The nanobody described here covers a patch of an HD/PDEase domain-containing protein from a marine sediment metagenome. The patch is built from helices and the loops between them, and it sets an exposed loop beside a cluster of acidic side chains, with basic residues nearby.

Target sequence: MIQVDRARALAQIAHAGQKYGKEDYFEAHVSEVARRVEKATKHVYGSDHVIVAYLHDIVEDTAVTLDHLVDFGFGPEIVKSVDALTRRTGEEYFDYIERVKADDRFAPFVKYCDLEANINRNTKPSLIERNKKALDILHHAMTW

Starting nanobody (VHH): EVQLVESGGGLVQAGGSLRLSCVASGIEVSGNTIAWYRQPPGNERDWVATIKIRGLEYADSVKGRFTVSRDNAKNTLYLQMNSLEPEDTATYYCWDRKNDIWGQGTLVTVSS

The two are predicted to dock like this:
Amino acid sequence: MIQVDRARALAQIAHAGQKYGKEDYFEAHVSEVARRVEKATKHVYGSDHVIVAYLHDIVEDTAVTLDHLVDFGFGPEIVKSVDALTRRTGEEYFDYIERVKADDRFAPFVKYCDLEANINRNTKPSLIERNKKALDILHHAMTW
Amino acid sequence: EVQLVESGGGLVQAGGSLRLSCVASGIEVSGNTIAWYRQPPGNERDWVATIKIRGLEYADSVKGRFTVSRDNAKNTLYLQMNSLEPEDTATYYCWDRKNDIWGQGTLVTVSS
Repeated sequence: MIQVDRARALAQIAHAGQKYGKEDYFEAHVSEVARRVEKATKHVYGSDHVIVAYLHDIVEDTAVTLDHLVDFGFGPEIVKSVDALTRRTGEEYFDYIERVKADDRFAPFVKYCDLEANINRNTKPSLIERNKKALDILHHAMTW
Repeated sequence: EVQLVESGGGLVQAGGSLRLSCVASGIEVSGNTIAWYRQPPGNERDWVATIKIRGLEYADSVKGRFTVSRDNAKNTLYLQMNSLEPEDTATYYCWDRKNDIWGQGTLVTVSS
């Protein structure tokens, strides 16, 4: 289906022109996170984790809003998890991670894959350390 | 290596204007989300404004007075500050959210 294709297409358009280093952000990051999530979930869960993976930065980084996602026809649990993944202005990083952890659907696992993808590309030691601490917090939540 | 260097700070009278610059290297400002923060003397950093690839956001305290813009050819982000008040006195920083890189800051002092 179709919902995954719609999420991918929307994310590709919304992130157009965004960069991750010298690379295209959608291709190098958003798609990579979705691939990691799909690999881990394809025989256990439906496609909703993959949908959220494609959409995980869309509200934070682009002009797309949560209301736009509703209007596009994404279900309430998908929209709720995208909201959880969207860091608020001025929110302390680990307060944000705890809020992601508290989502009882898709956000903790998608964020875990997001952090793994970022750590593979990070070069700044303090950012690597921050992201590893976030992984540890989320790993506990996921072993349930 | 990503670096951000702010400039343009200085002493200005209340009601005046100032334009700050944030010159980036190692990233393209056109393709990244970059934010302005400020740290008033003796206080924590406060968010000022964010420029996304498609969209701008401003703190309520600066709406209508401050404007963020880009010059992609110079790989530079600007903060135009108008109608300055003594409460705008702070060290101003630009921040690359994805890489968690801060500039060293530029001091703005607004005298009454």

Residues are numbered sequentially along each chain, not by an antibody convention. At the outset, the binder's CDR1 meets target Lys19, CDR2 reaches target Ala14, Gln18 and the stretch from Val59 to Ala63, and CDR3 spans target Tyr25, Asp57, Glu60, Asp61 and Lys124. All structures and changes in binding are computed, and none has been confirmed by measurement. Each variant is made from the current lead, initially the starting nanobody, and compared with it.

## Variant 1: T33V

When T33V is applied, binding is predicted to strengthen greatly. In CDR1, Thr33 only grazes target Asp61, whereas valine packs against it. Replacing a hydroxyl with a methyl group keeps the branched shape and may spare the cost of burying a polar atom. Binder Ile53 also gains a backbone hydrogen bond with Asp61, while binder Lys52 loses its bond to the backbone of target Glu60. This variant becomes the current lead.

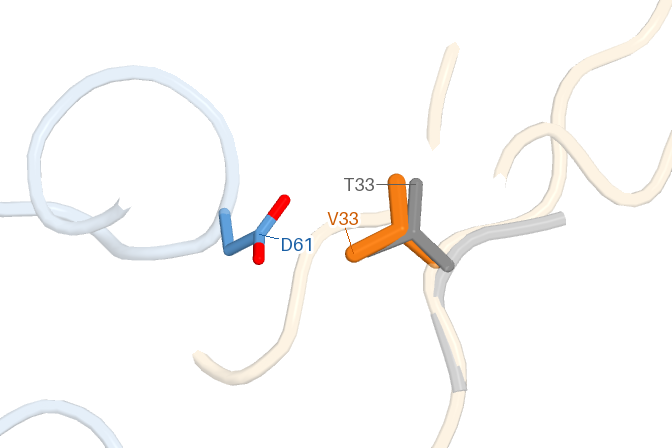
T33V beside target Asp61, with the old side chain gray, the new one orange and the target's residues blue. These views use one predicted model apiece and draw its polar contacts as dashes; the text goes by what most predictions agree on, which may be fewer bonds.

## Variant 2: R54Y

Judged against the current lead, R54Y confers much weaker predicted binding. In CDR2, Arg54 hydrogen-bonds to the backbone of target Ile13, Ala14 and Ala16, where a helix ends. Tyrosine probably cannot replace a guanidinium group that serves several carbonyls at once, although its own placement is uncertain. Arg54 stays.

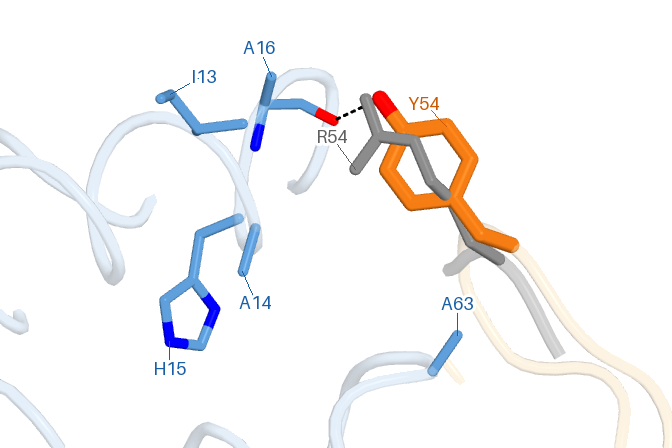
R54Y near target Ile13 to Ala16 and Ala63.

## Variant 3: N32Y+R97K

The predicted binding outlook for N32Y+R97K is positive. In CDR1, Asn32 scarcely reaches target Lys19, but tyrosine lies against it and hydrogen-bonds to the backbone of target Gly21. In CDR3, Lys97 keeps the arginine's salt bridges with target Glu60 and Asp61. Binder Lys98 trades its bridges to target Asp57 and Asp61 for contacts with Tyr20 and Asn118. This comparison cannot separate the mutations, and both are carried forward.

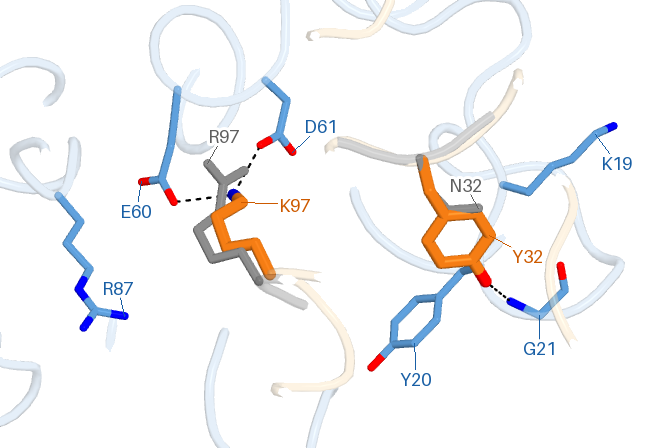
N32Y+R97K with target Lys19 to Gly21, Glu60, Asp61 and Arg87.

## Variant 4: I53V

I53V is expected to make little difference to affinity. The shorter CDR2 side chain still rests on target Gln18 and adds Gly17, but the backbone bond with target Asp61 disappears. Binder Lys52 regains its bond to target Glu60, and binder Asp100 loses a salt bridge with target Arg130. These changes may cancel, and the lead keeps Ile53.

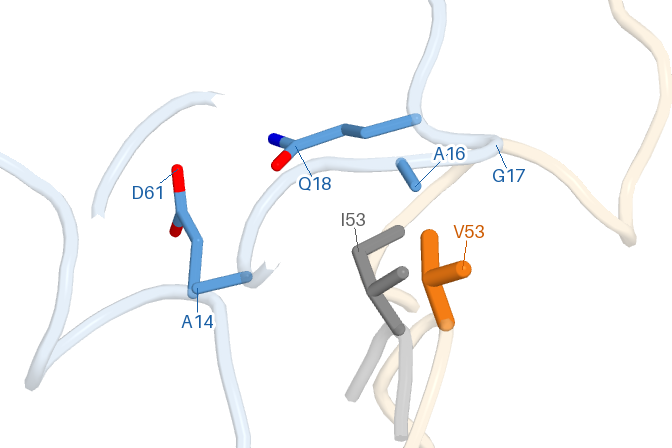
I53V among target Ala14, Ala16, Gly17, Gln18 and Asp61.

## Variant 5: G31N+Y32D

Following G31N+Y32D, the nanobody is predicted to bind far less tightly. In the lead, Gly31 forms a backbone hydrogen bond with target Lys19, against which binder Tyr32 packs. Neither replacement can be placed reliably, so the new contacts offer no explanation. The pair is discarded.

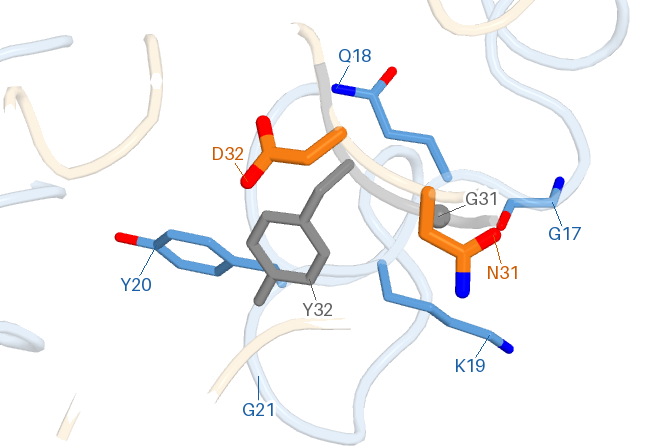
G31N+Y32D along the target loop from Gly17 to Gly21.

## Variant 6: K98N+D100A

K98N+D100A gives a large predicted loss of affinity. In CDR3, Lys98 lies against target Tyr20 and Tyr25 and hydrogen-bonds to Tyr25 and Asn118, whereas the shorter asparagine makes only glancing contacts. Binder Ala100 keeps the backbone bond to target Lys124 but has no charge to pair with Arg130. Either loss could matter, and neither mutation is kept.

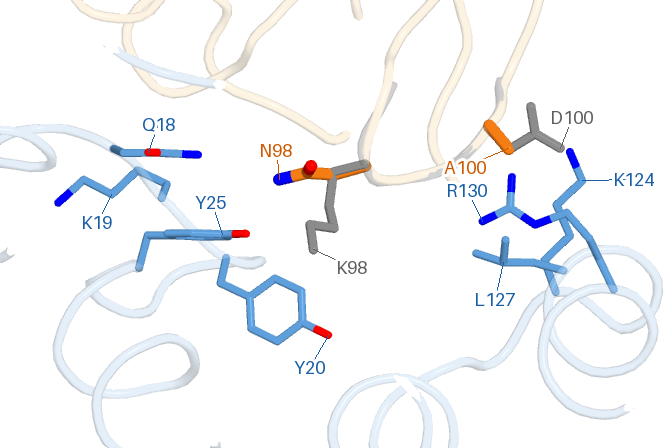
K98N+D100A with target residues including Tyr20, Tyr25, Lys124 and Arg130.

## Variant 7: G31R+D100E

When G31R+D100E is applied, modelled binding weakens sharply. Binder Arg31 retains the backbone bond with target Lys19 and adds contacts with Gly17 and Lys19. Binder Glu100 preserves the aspartate's interactions, adds a salt bridge with target Arg87 and packs against Leu127 and Arg130. These richer contacts do not explain the result, and the lead is unchanged.

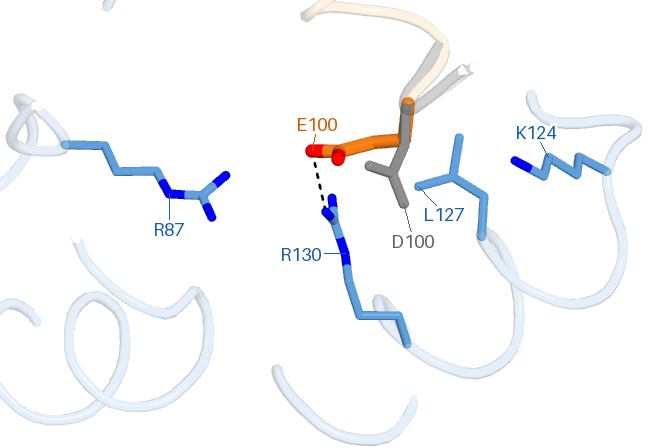
D100E beside target Arg87, Lys124, Leu127 and Arg130.

## Variant 8: G31H

Relative to the current lead, G31H confers greatly diminished predicted binding. Histidine keeps the backbone bond with target Lys19, leans on that residue and hydrogen-bonds to the backbone of target Gly17. Since no contact is lost, the cost may lie in crowding, or in a CDR1 conformation that glycine adopts more easily than other residues. Gly31 is retained.

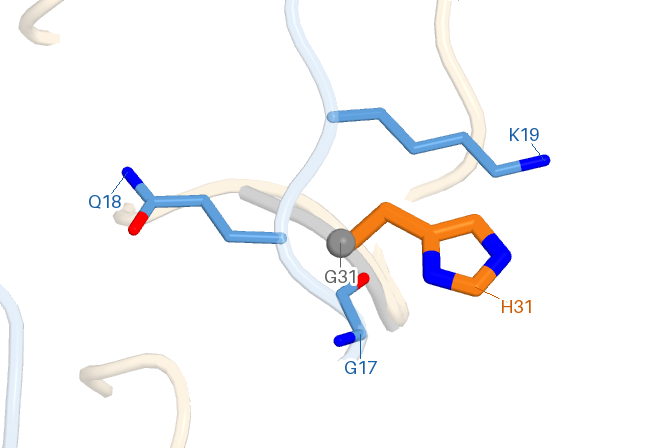
G31H beside target Gly17, Gln18 and Lys19.

## Variant 9: Y32R

For Y32R, the computed binding outlook is strongly negative. Arginine merely brushes target Lys19, Tyr20 and Gly21, giving up the tyrosine's packing and hydrogen bond. A flexible, charged side chain is probably a poor substitute for a flat ring against the hydrocarbon stem of Lys19. The lead keeps Tyr32.

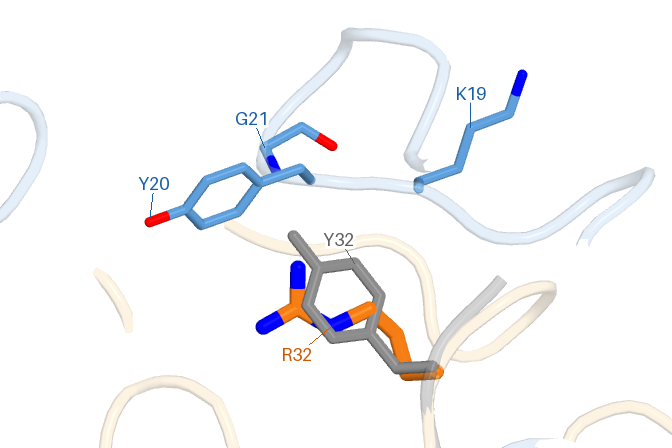
Y32R facing target Lys19, Tyr20 and Gly21.

## Variant 10: Y32W+I101V

Y32W+I101V carries an expected loss of affinity. Tryptophan covers target Lys19 and Tyr20 but lacks the bond to Gly21, and valine in CDR3 largely withdraws from target Lys124. Binder Lys97 also loses its bridge to target Asp61, and binder Lys98 its contacts with target Tyr20 and Asn118. The cost cannot be assigned to either mutation, and both are dropped.

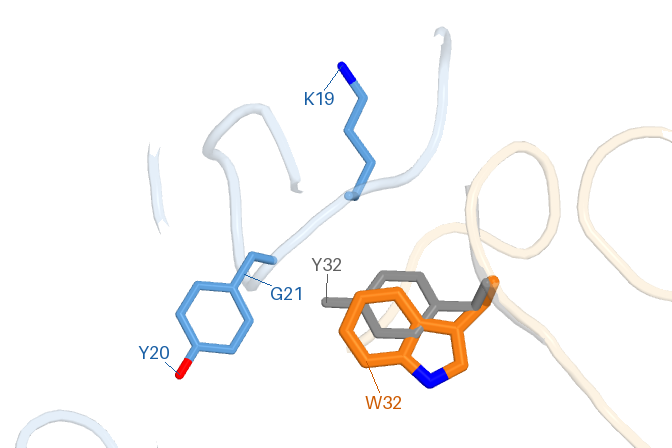
Y32W next to target Lys19, Tyr20 and Gly21.

## Variant 11: G31Y

Following G31Y, the binder is expected to hold the target much less tightly. The tyrosine has no dependable modelled position, so the fate of the backbone bond with target Lys19 is unknown. As with histidine, the result suggests that this site tolerates a bulky side chain poorly. Glycine stays.

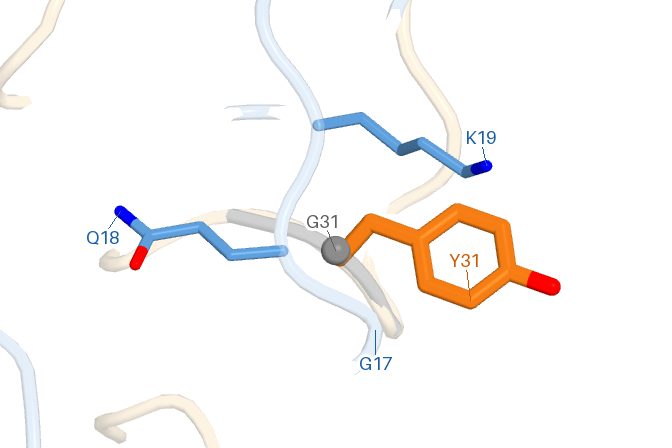
G31Y near target Gly17, Gln18 and Lys19.

## Variant 12: Y32N

Y32N yields a predicted drop in affinity. Restoring the starting asparagine removes the bond to target Gly21 and leaves only marginal contact with Lys19. Because binder Lys97 remains, this reversion isolates the tyrosine and supports a contribution from it in N32Y+R97K. Tyr32 is retained.

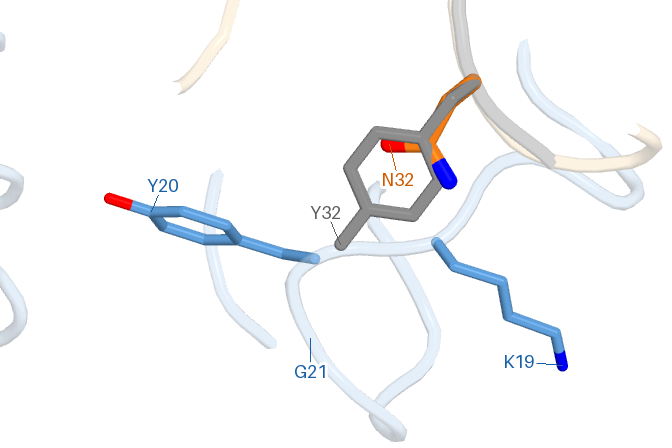
Y32N alongside target Lys19, Tyr20 and Gly21.

## Variant 13: G55A+N99D

When G55A+N99D is applied, binding is predicted to strengthen. In CDR2, Gly55 has no stable target contact, whereas alanine sets a methyl group against target Ala63. Neighbouring binder Ile53 gains packing with target Thr62 and a backbone bond with Ala63. In CDR3, residue 99 only skims target Lys124 and Leu127 before and after, and binder Asp100 loses its bridge to target Arg130. The new contacts lie in CDR2, but neither mutation is tested alone. Both enter the current lead.

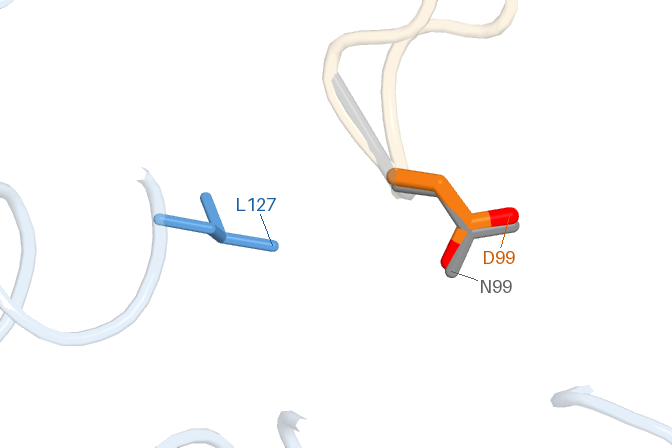
N99D near target Leu127.

## Variant 14: G31F+Y32W

Compared with the current lead, G31F+Y32W confers much poorer computed binding. Phenylalanine rests on target Gly17 and tryptophan on Lys19, but the hydrogen bonds to the backbone of Lys19 and Gly21 are gone. Binder Lys98 recovers its bridges to target Asp57 and Asp61, while other CDR2 and CDR3 contacts lapse. The result fits a preference for Gly31 without isolating it, and the pair is rejected.

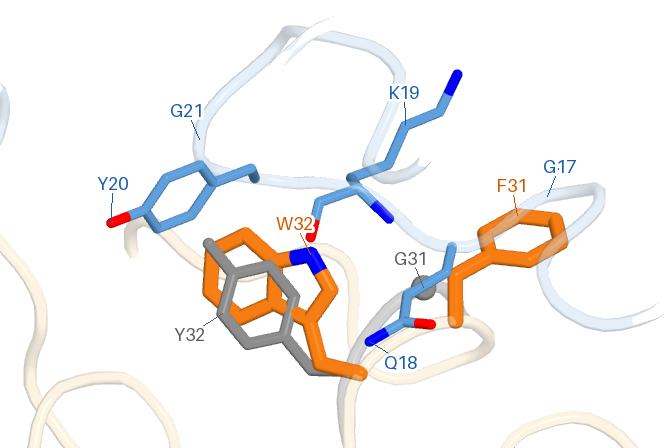
G31F+Y32W along target Gly17 to Gly21.

## Variant 15: Y32K+K98S

The predicted binding outlook for Y32K+K98S is negative. Binder Lys32 hardly engages target Lys19 and Gly21, and serine appears too short to reproduce the contacts of binder Lys98 with target Tyr20, Tyr25 and Asn118. Both sites lose packing and hydrogen bonding, so either may be responsible. The lead stands.

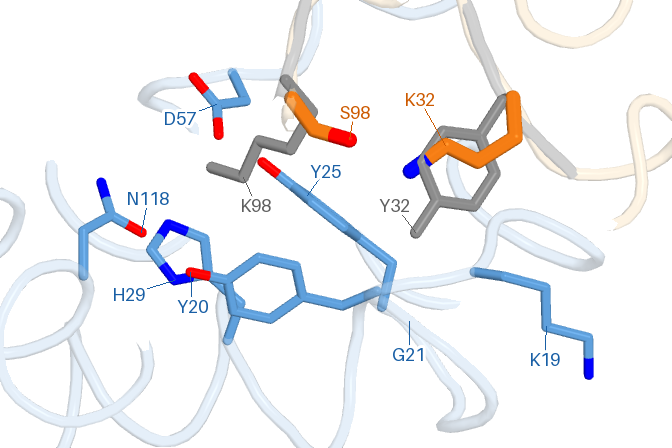
Y32K+K98S with target residues including Lys19, Tyr20, Gly21, Tyr25 and Asn118.

## Variant 16: A55R

A55R is predicted to leave affinity about where it was. Arginine packs against target Ala63 as alanine does, suggesting that the extra length and charge add little. Binder Tyr37 gains a bond to the backbone of target Gly90, and binder Lys52 meets target Thr62, without evident benefit. Ala55 is kept.

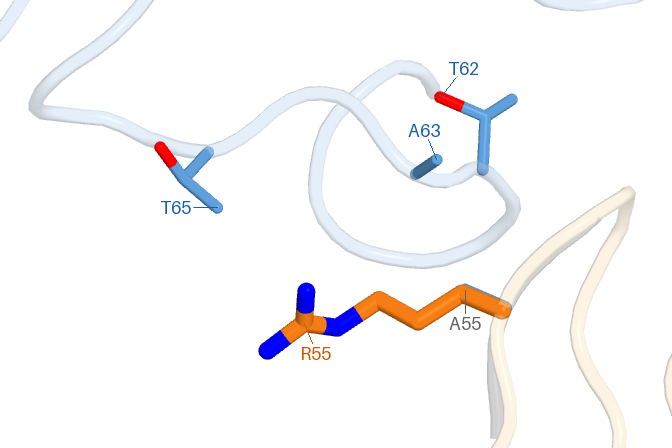
A55R beside target Thr62, Ala63 and Thr65.

## Variant 17: K52R

Following K52R, the nanobody is expected to bind about as tightly as the current lead. Both CDR2 side chains lie across target Glu60 and Asp61, and the hydrogen bond shifts from the backbone of target Val59 to that of Glu60. Either long, positive residue seems to suit this acidic stretch. Lys52 remains.

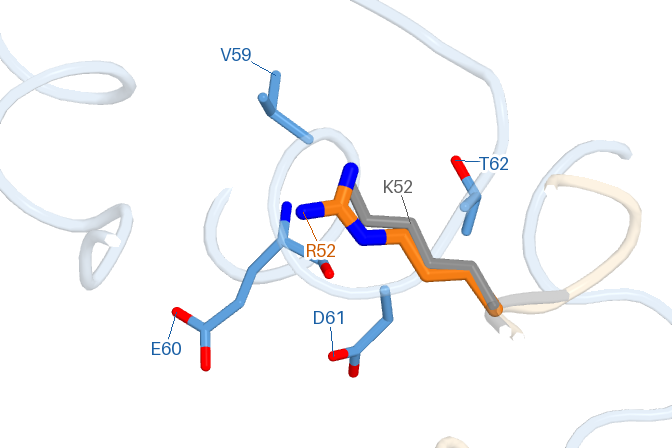
K52R over target Val59 to Thr62.

## Variant 18: I53K

I53K produces a large predicted fall in affinity. Lysine keeps the contacts with target Gln18 and Ala63 but gives up those with Asp61 and Thr62. It bonds to the backbone of target Ala14 and Ala16, while binder Arg54 loses its bonds to these residues and to target Ile13. The lysine plausibly displaces its neighbour from the helix end, and new bonds from binder Lys52 and Lys98 do not appear to compensate. Ile53 stays.

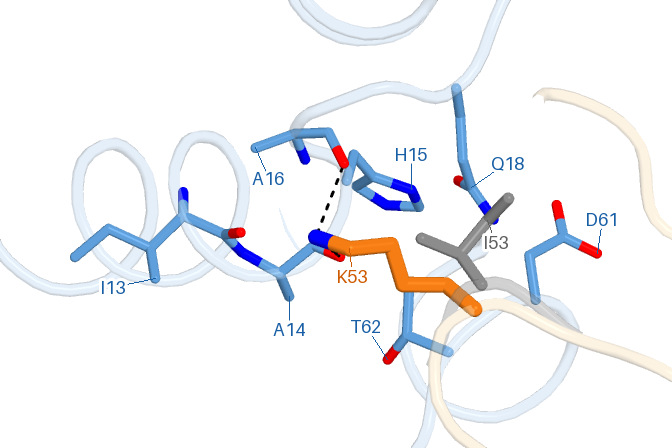
I53K among target Ile13 to Ala16, Gln18, Asp61 and Thr62.

## The resulting design and the target's preferences

The best design is T33V+N32Y+R97K+G55A+N99D. It is predicted to bind far better than the starting nanobody, and its interface is modelled with confidence.

Final sequence: EVQLVESGGGLVQAGGSLRLSCVASGIEVSGYVIAWYRQPPGNERDWVATIKIRALEYADSVKGRFTVSRDNAKNTLYLQMNSLEPEDTATYYCWDKKDDIWGQGTLVTVSS

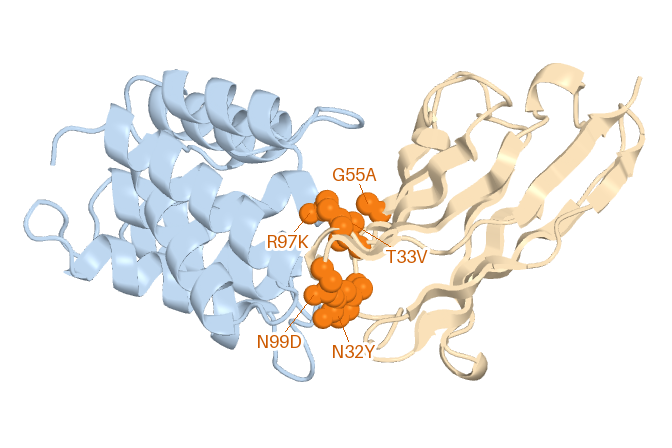
The final complex, with the target pale blue, the binder pale orange and the side chains that differ from the start as orange spheres.

In CDR1, the predictions favor glycine at 31 for backbone pairing with target Lys19, tyrosine at 32 to combine ring packing with a bond to target Gly21, and valine at 33 against target Asp61. In CDR2, they favor lysine or arginine at 52, a branched hydrophobic residue at 53, and arginine at 54 to engage the target's exposed backbone. Alanine and arginine serve about equally at 55.

In CDR3, the favored design places a positive residue at 97 against target Glu60 and Asp61, a long lysine at 98 against target Tyr20 and Tyr25, and Asp100 and Ile101 beside target Lys124, although all this evidence comes from paired mutations. Framework Trp47 rests on target Thr89 and is untested.

The predictions argue against replacing binder Gly31, removing the ring at 32, shortening Lys98, or disturbing Arg54, whether directly or through a lysine at 53. They favor preserving the hydrogen bonds to the target's backbone, and additional contacts from larger side chains are no assurance of better predicted binding.